The site on this UPF0231 family protein from Oceanospirillaceae mixes carboxylates with hydrophobic side chains and the occasional arginine. A binder has to cover the nonpolar parts while leaving the neighbouring charges either paired or in water.

Target sequence: MDYRFFYNERQLPCARLSMDHEAFGLWLTDELGADTEQLSRLLQAITSLEQGQQTDFQWQGRDFLLRLTRDDAEVIALVLLQDHSLEELEGEDLEFYDAESFAACGLDDFKELLSEWQEFLLD

Starting design, a 64-residue minibinder with two helices at the interface: NNDDDDDRRRRRKPYYLRLIVRTIVRMVNFLEEHAPDGRLSPKELKKFLKMYRILVAAIERVAQ

Predicted complex (target, then binder):
């Protein structure tokens, strides 16, 4: 994944991802932000998924749902999930989703993204 | 604190405005492709109504 981390003019941490991963950037910037306690909880959840201690993990923010499995990570804009179960969404035509509203990657790549974000926040 | 909340609202608003525009364009294109005679099948109507619900939800988010 190609990404750029920076502080904006108001000194808030921002992430910009490209190549169909833009929703991860919006999620990092507007949902997770500099919340290092939540970041630590997410990294612990990833370890639990890797070790088989759970099969899935979800975190619903204000605007996006994060969905993790042993193999994959997904960010989905909540406005796309109206009155539908998460299982119904998986059967839908993804052509309704754009890169700012839905992104997916492997769990290993997502773990690396979070680790790089953590390092950025510590600088 | 209030400055951080205002900054998040300012950053969310442009996302939702972009989503509104894209959704309107998708709705228009859908009708031109599927209903030139003014009719939609039940399956097509379901897809159109989903786009409508997304549009309404995005507008509500801008209003917050």
């Amino acid at each position: 994944m190609d990404y750029r981390f920076f502080y904006n003019e108001r000194q808030l941490p921002c992430a910009r991802l490209s190549m169909d991963h833009e929703a991860f950037g919006l999620w990092l910037t507007d949902e997770l932000g500099a919340d290092t306690e939540q970041l630590s909880r997410l990294l612990q959840a990833i370890t639990s998924l890797e070790q088989g201690q759970q099969t899935d993990f979800q975190w619903q923010g204000r605007d996006f749902l994060l969905r993790l499995t042993r193999d994959d990570a997904e960010v989905i804009a909540l406005v796309l999930l109206q009155d539908h179960s998460l299982e119904e969404l998986e059967g839908e035509d993804l052509e309704f989703y754009d890169a700012e509203s839905f992104a997916a990657c492997g769990l290993d790549d997502f773990k690396e993204l979070l680790s790089e974000w953590q390092e950025f926040l510590l600088d | 604190n209030n400055d951080d909340d205002d900054d998040r609202r300012r950053r969310r608003k442009p996302y939702y405005l972009r989503l509104i525009v894209r959704t309107i364009v998708r709705m228009v294109n859908f009708l031109e492709e599927h209903a030139p005679d003014g009719r939609l099948s039940p399956k097509e109507l379901k897809k159109f109504l989903k786009m409508y619900r997304i549009l309404v939800a995005a507008i509500e988010r801008v209003a917050q």

All structures and outcomes here are computed, and none has been tested in the lab. Mutations are always in the binder, and each trial is compared with the parent sequence, meaning the best design so far.

Trial 1 changes arginine 10 to tyrosine and arginine 26 to alanine, and predicted binding is about the same. Tyr10 replaces a repulsion with target Arg10 by a hydrogen bond to target Glu9. Ala26 still touches target Phe96 but loses the hydrogen bond to its backbone. Gain and loss may cancel, and the parent stays.

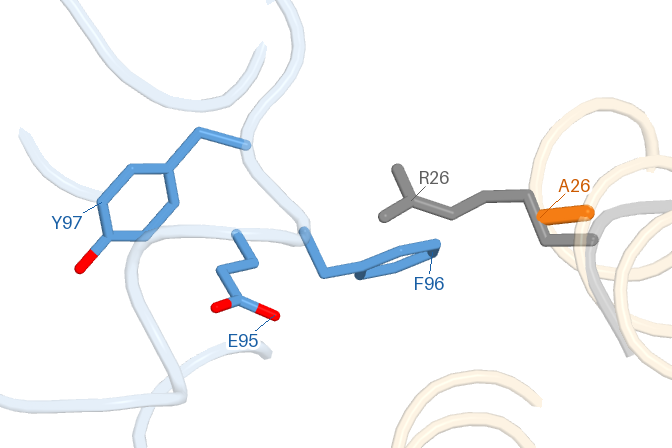
Arginine 26 to alanine near target Glu95, Phe96 and Tyr97, with the old side chain gray, the new one orange and target residues blue. Each close-up shows one of several predicted models, with close polar atoms joined by dashes; the description keeps to bonds found in a majority of the models.

Trial 2 combines arginine 8 to asparagine, arginine 18 to proline, lysine 47 to arginine and methionine 51 to glutamine. The calculation strongly disfavors it and cannot place the binder reliably. Arg18 had paired with target Glu100, while Lys47 and Met51 lay against target Phe96. Proline inside the first helix is a plausible culprit, though untested alone.

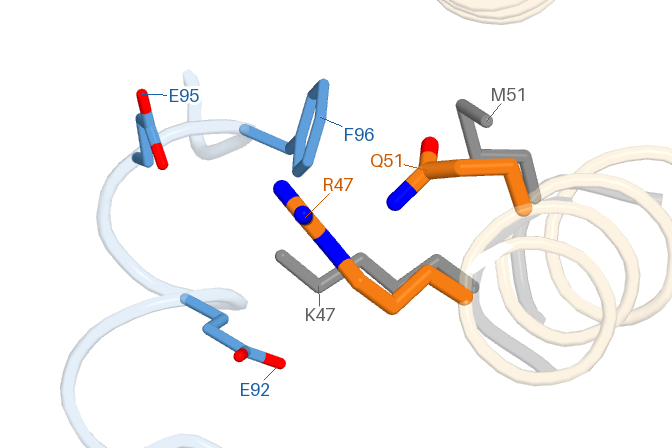
Lysine 47 to arginine and methionine 51 to glutamine near target Glu92, Glu95 and Phe96.

In trial 3, tyrosine 15 to phenylalanine with alanine 58 to serine gives stronger predicted binding and a new parent. Phe15 keeps the contacts with target Leu26, Phe64 and Glu100, giving up the hydrogen bond to Ser101. Position 58 only grazes target Val79 either way. The largely nonpolar pocket may prefer a ring without a hydroxyl, but the mutations are not separated.

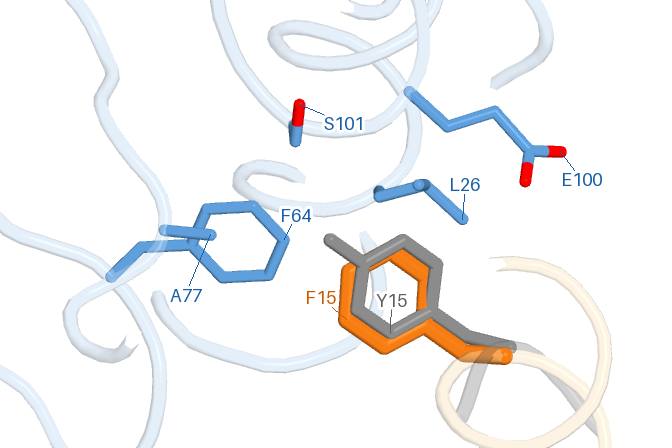
Tyrosine 15 to phenylalanine among target Leu26, Phe64, Glu100 and Ser101.

Trial 4 takes aspartate 7 to glutamate, arginine 8 to lysine, arginine 26 to aspartate and isoleucine 54 to valine, leaving predicted binding essentially level. Glu7 preserves the interactions with target Asn8, Arg10 and Leu12, and Val54 still meets target Leu80. Positions 8 and 26 lose salt bridges, although Lys8 also escapes repulsion from target Arg62. Nothing is kept.

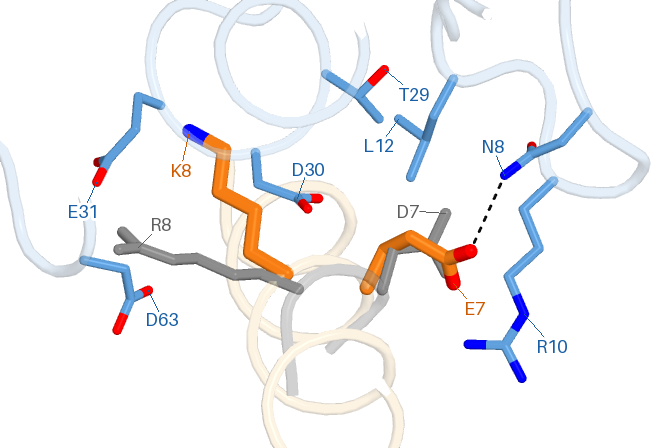
Arginine 8 to lysine and aspartate 7 to glutamate near target Asn8, Arg10, Leu12 and Asp30.

Trial 5, aspartate 3 to valine and alanine 57 to leucine, is predicted to bind no differently. Position 3 remains at the fringe of target Leu12. Leu57 retains target Val79 but loses Gln82, so the extra bulk finds no new partner. The parent is unchanged.

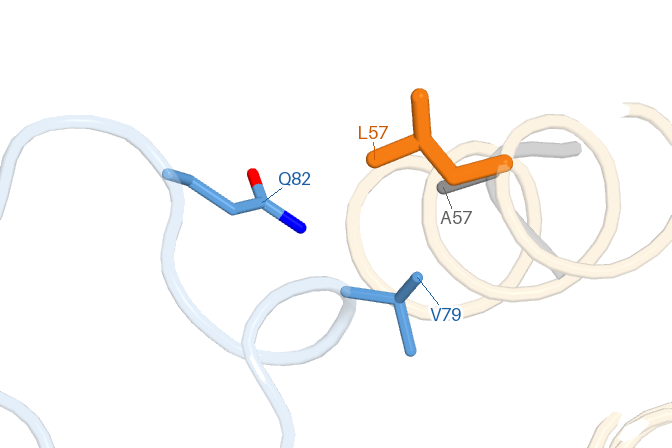
Alanine 57 to leucine beside target Val79 and Gln82.

Trial 6 brings arginine 10 to aspartate, arginine 18 to tyrosine, leucine 19 to tyrosine and isoleucine 54 to valine. Predicted binding is far weaker, with no dependable binding geometry. Val54 was tolerated earlier, so suspicion falls on the others. Tyr18 cannot form the salt bridge to target Glu100, and Tyr19 might crowd target Val79 and Asp98.

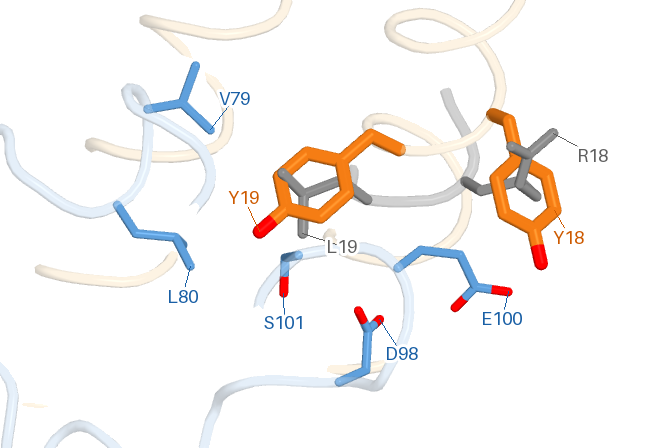
Leucine 19 to tyrosine and arginine 18 to tyrosine near target Val79, Asp98 and Glu100.

With lysine 43 to histidine, arginine 53 to serine and isoleucine 54 to tyrosine, trial 7 is predicted to bind worse. Positions 43 and 53 trade salt bridges with target Glu92 and Asp83 for hydrogen bonds to Glu92 and Gln82. Tyr54 reaches target Tyr97 as well as Leu80, apparently too little compensation.

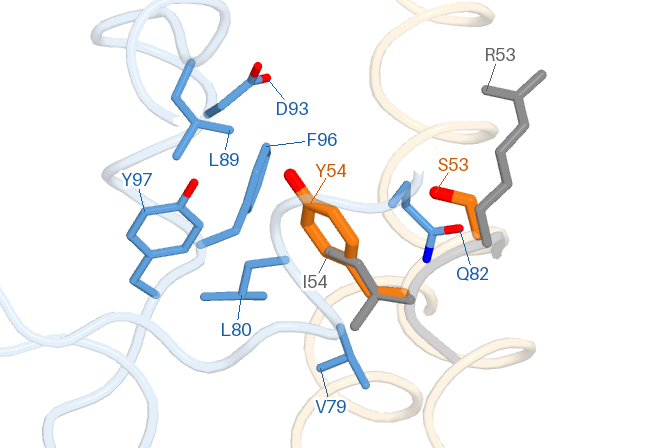
Isoleucine 54 to tyrosine and arginine 53 to serine near target Leu80, Gln82 and Tyr97.

Trial 8 makes aspartate 4 to glutamate, arginine 22 to lysine, arginine 26 to lysine and lysine 50 to isoleucine. The calculation favors it, so all four carry forward. Lys22 maintains the salt bridges to target Asp98 and Glu100, while Lys26 exchanges an Asp98 bridge for a hydrogen bond to the Phe96 backbone. Glu4 moves from target Leu12 to the backbone of Ala34. Ile50 leaves target Phe96 for Ser85 and Glu88, possibly helping seat the second helix. No single mutation can claim the gain.

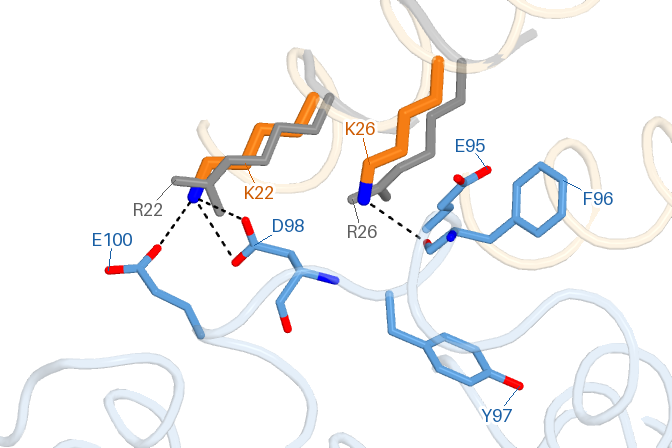
Arginine 26 to lysine and arginine 22 to lysine near target Phe96, Asp98 and Glu100.

Trial 9 changes arginine 10 to methionine and phenylalanine 30 to alanine, and predicted binding weakens. Met10 removes the like-charge pairing with target Arg10, but also the packing against it. Neither Phe30 nor Ala30 holds a lasting target contact, so any cost there may lie within the binder's own fold.

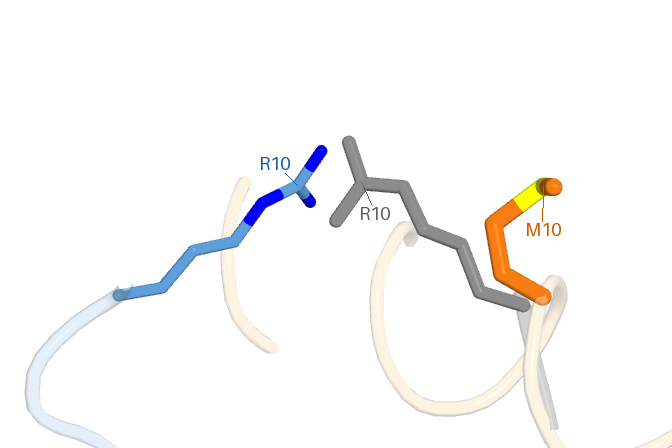
Arginine 10 to methionine opposite target Arg10.

Trial 10 joins aspartate 3 to valine, phenylalanine 30 to histidine and glutamate 33 to lysine, and is predicted to bind better, becoming the parent. Val3 still only skims target Leu12, His30 brushes target Glu95, and position 33 stays out of contact. These contacts explain little, though a more positive binder may suit an acidic target.

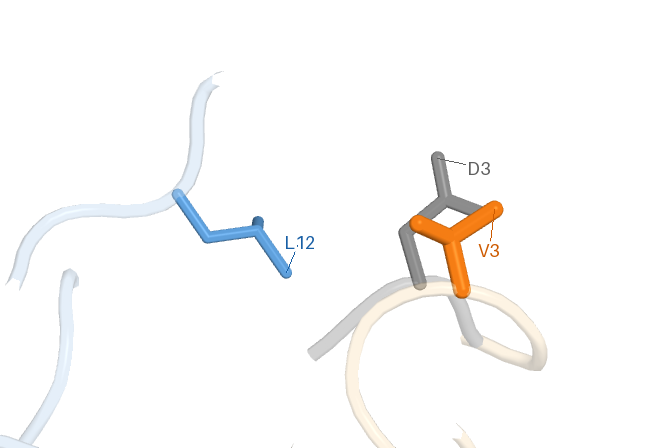
Aspartate 3 to valine beside target Leu12.

In trial 11, aspartate 7 to serine, arginine 11 to glutamate and lysine 22 to glutamate make predicted binding much weaker. The binder shifts, and the salt bridges from position 7 to target Arg10, from 11 to Asp30, and from 22 to Asp98 and Glu100 disappear. Placing acids opposite acids probably adds repulsion to those losses.

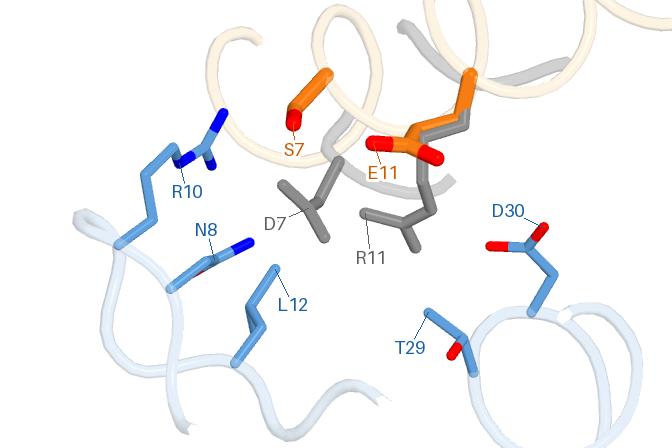
Aspartate 7 to serine and arginine 11 to glutamate near target Arg10, Thr29 and Asp30.

Trial 12, arginine 12 to glutamine plus methionine 51 to alanine, is disfavored by the calculation. Gln12 hydrogen-bonds to target Asp30 but gives up the salt bridge with Asp63. Ala51 still touches target Phe96, presumably covering less of the ring. Either could be responsible.

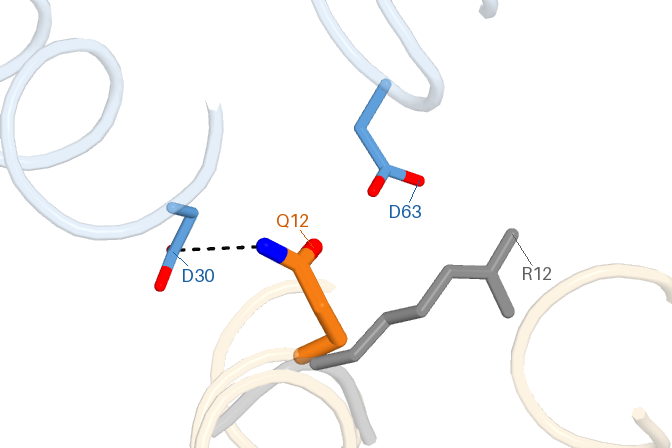
Arginine 12 to glutamine near target Asp30 and Asp63.

Trial 13 pairs arginine 8 to glutamine with lysine 47 to arginine and is predicted to bind worse. Gln8 sheds both packing and repulsion with target Arg62 and hydrogen-bonds to the Asp30 backbone. Arg47 adds salt bridges to target Asp93 and Glu95. Binder Arg61 slips off target Val79, but the contacts offer no clear explanation.

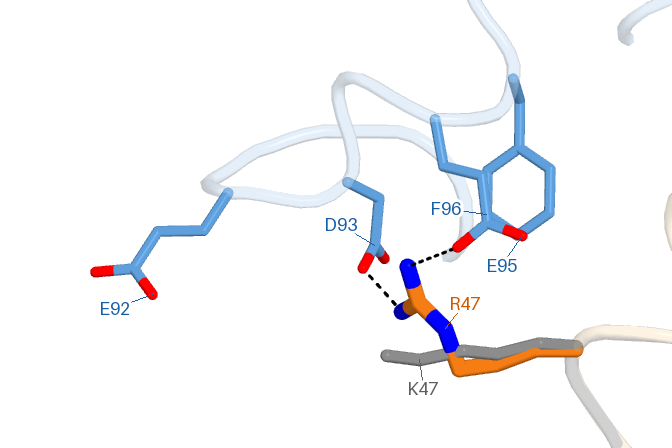
Lysine 47 to arginine near target Asp93, Glu95 and Phe96.

For trial 14, lysine 26 to aspartate and serine 58 to leucine, predicted binding is weaker. Asp26 engages the target loop from Leu94 to Phe96, and Leu58 rests on target Val79. Meanwhile binder Lys47 and Met51 lose Phe96, and Tyr16 loses Val79. Since Asp26 was tolerated in trial 4, this rearrangement seems a likelier cause than charge alone.

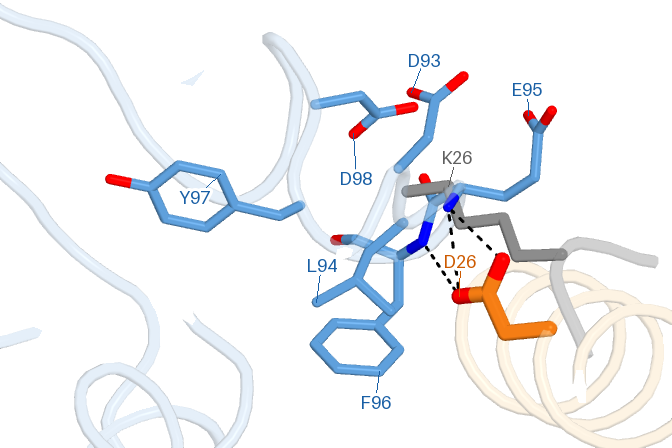
Lysine 26 to aspartate beside target Leu94, Glu95, Phe96 and Tyr97.

Trial 15 changes glutamate 4 to aspartate and aspartate 6 to serine, and the calculation disfavors the pair. Position 4 touches target Leu12 before and after. Ser6 loses a glancing contact with target Arg10, and binder Asp7 stops packing there. Less negative charge near that arginine may matter.

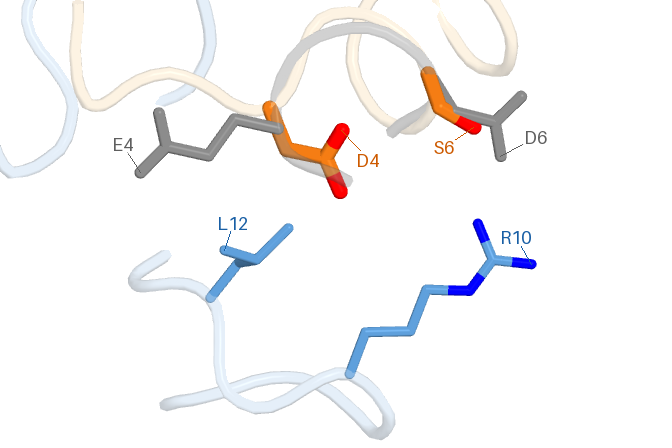
Glutamate 4 to aspartate and aspartate 6 to serine near target Arg10 and Leu12.

Trial 16, aspartate 7 to serine with methionine 51 to tyrosine, is predicted to bind far worse. Ser7 loses the salt bridge to target Arg10 and the hydrogen bond to Asn8. Tyr51 stays on target Phe96, but binder Lys47 comes off it. Both Ser7 designs fare badly while Glu7 was tolerated, suggesting that the carboxylate matters.

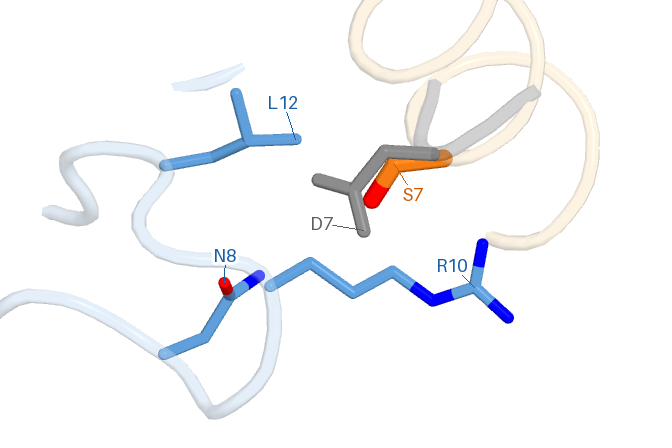
Aspartate 7 to serine near target Asn8, Arg10 and Leu12.

Trial 17 takes glutamate 4 to aspartate, lysine 13 to arginine and isoleucine 50 to lysine, giving weaker predicted binding. Asp4 loosens its hold on target Leu12, and position 13 remains off the interface. Lys50 abandons target Ser85 and Leu89 for Phe96. Two mutations from trial 8 are undone here, hinting that at least one of them helps.

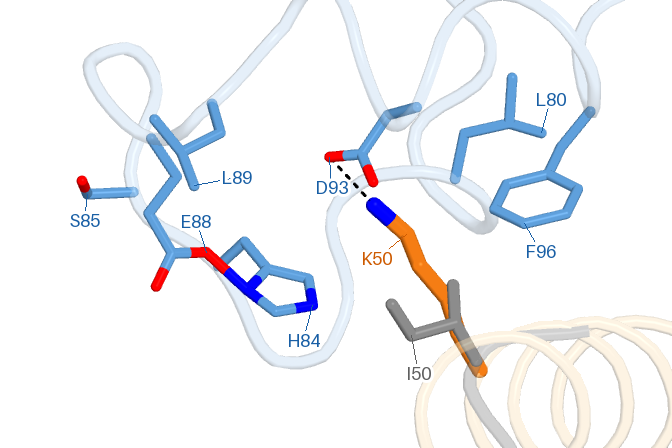
Isoleucine 50 to lysine near target Ser85, Leu89 and Phe96.

The best design is the one from trial 10, which also inherits the mutations of trials 3 and 8. It is predicted to bind far better than the start, with a confidently modelled interface.

Final sequence: NNVEDDDRRRRRKPFYLRLIVKTIVKMVNHLEKHAPDGRLSPKELKKFLIMYRILVASIERVAQ

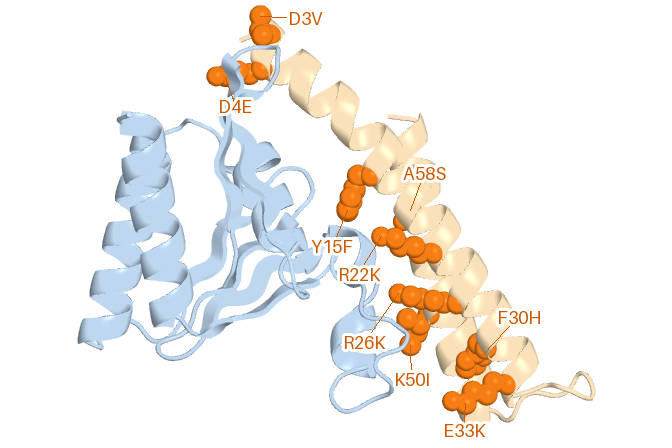
The final complex, with the target pale blue, the binder pale orange and side chains that differ from the start as orange spheres.

For this target, the predictions favor matched charges around nonpolar contacts, with the caveat that every trial changes several positions. On the first helix, that means an acid at position 7 for target Arg10, and positive side chains at 11, 12, 18 and 22 for target Asp30, Asp63, Glu100 and Asp98. Binder Phe15 fits against target Leu26 and Phe64, Glu4 lies on Leu12, and Lys26 hydrogen-bonds to the backbone around Phe96.

On the second helix, the favored arrangement has Lys47 and Met51 on target Phe96, Ile50 on Ser85 and Leu89, and a branched aliphatic residue at 54 on Leu80. Binder Arg53 and Arg61 pair with target Asp83 and Asp63.

The calculations argue against serine at 7, acids at 11 and 22, and replacing Arg18 or Met51. Extra bulk at 54, 57 or 58 brings no predicted gain, and adding salt bridges or removing a like-charge pair does not guarantee one.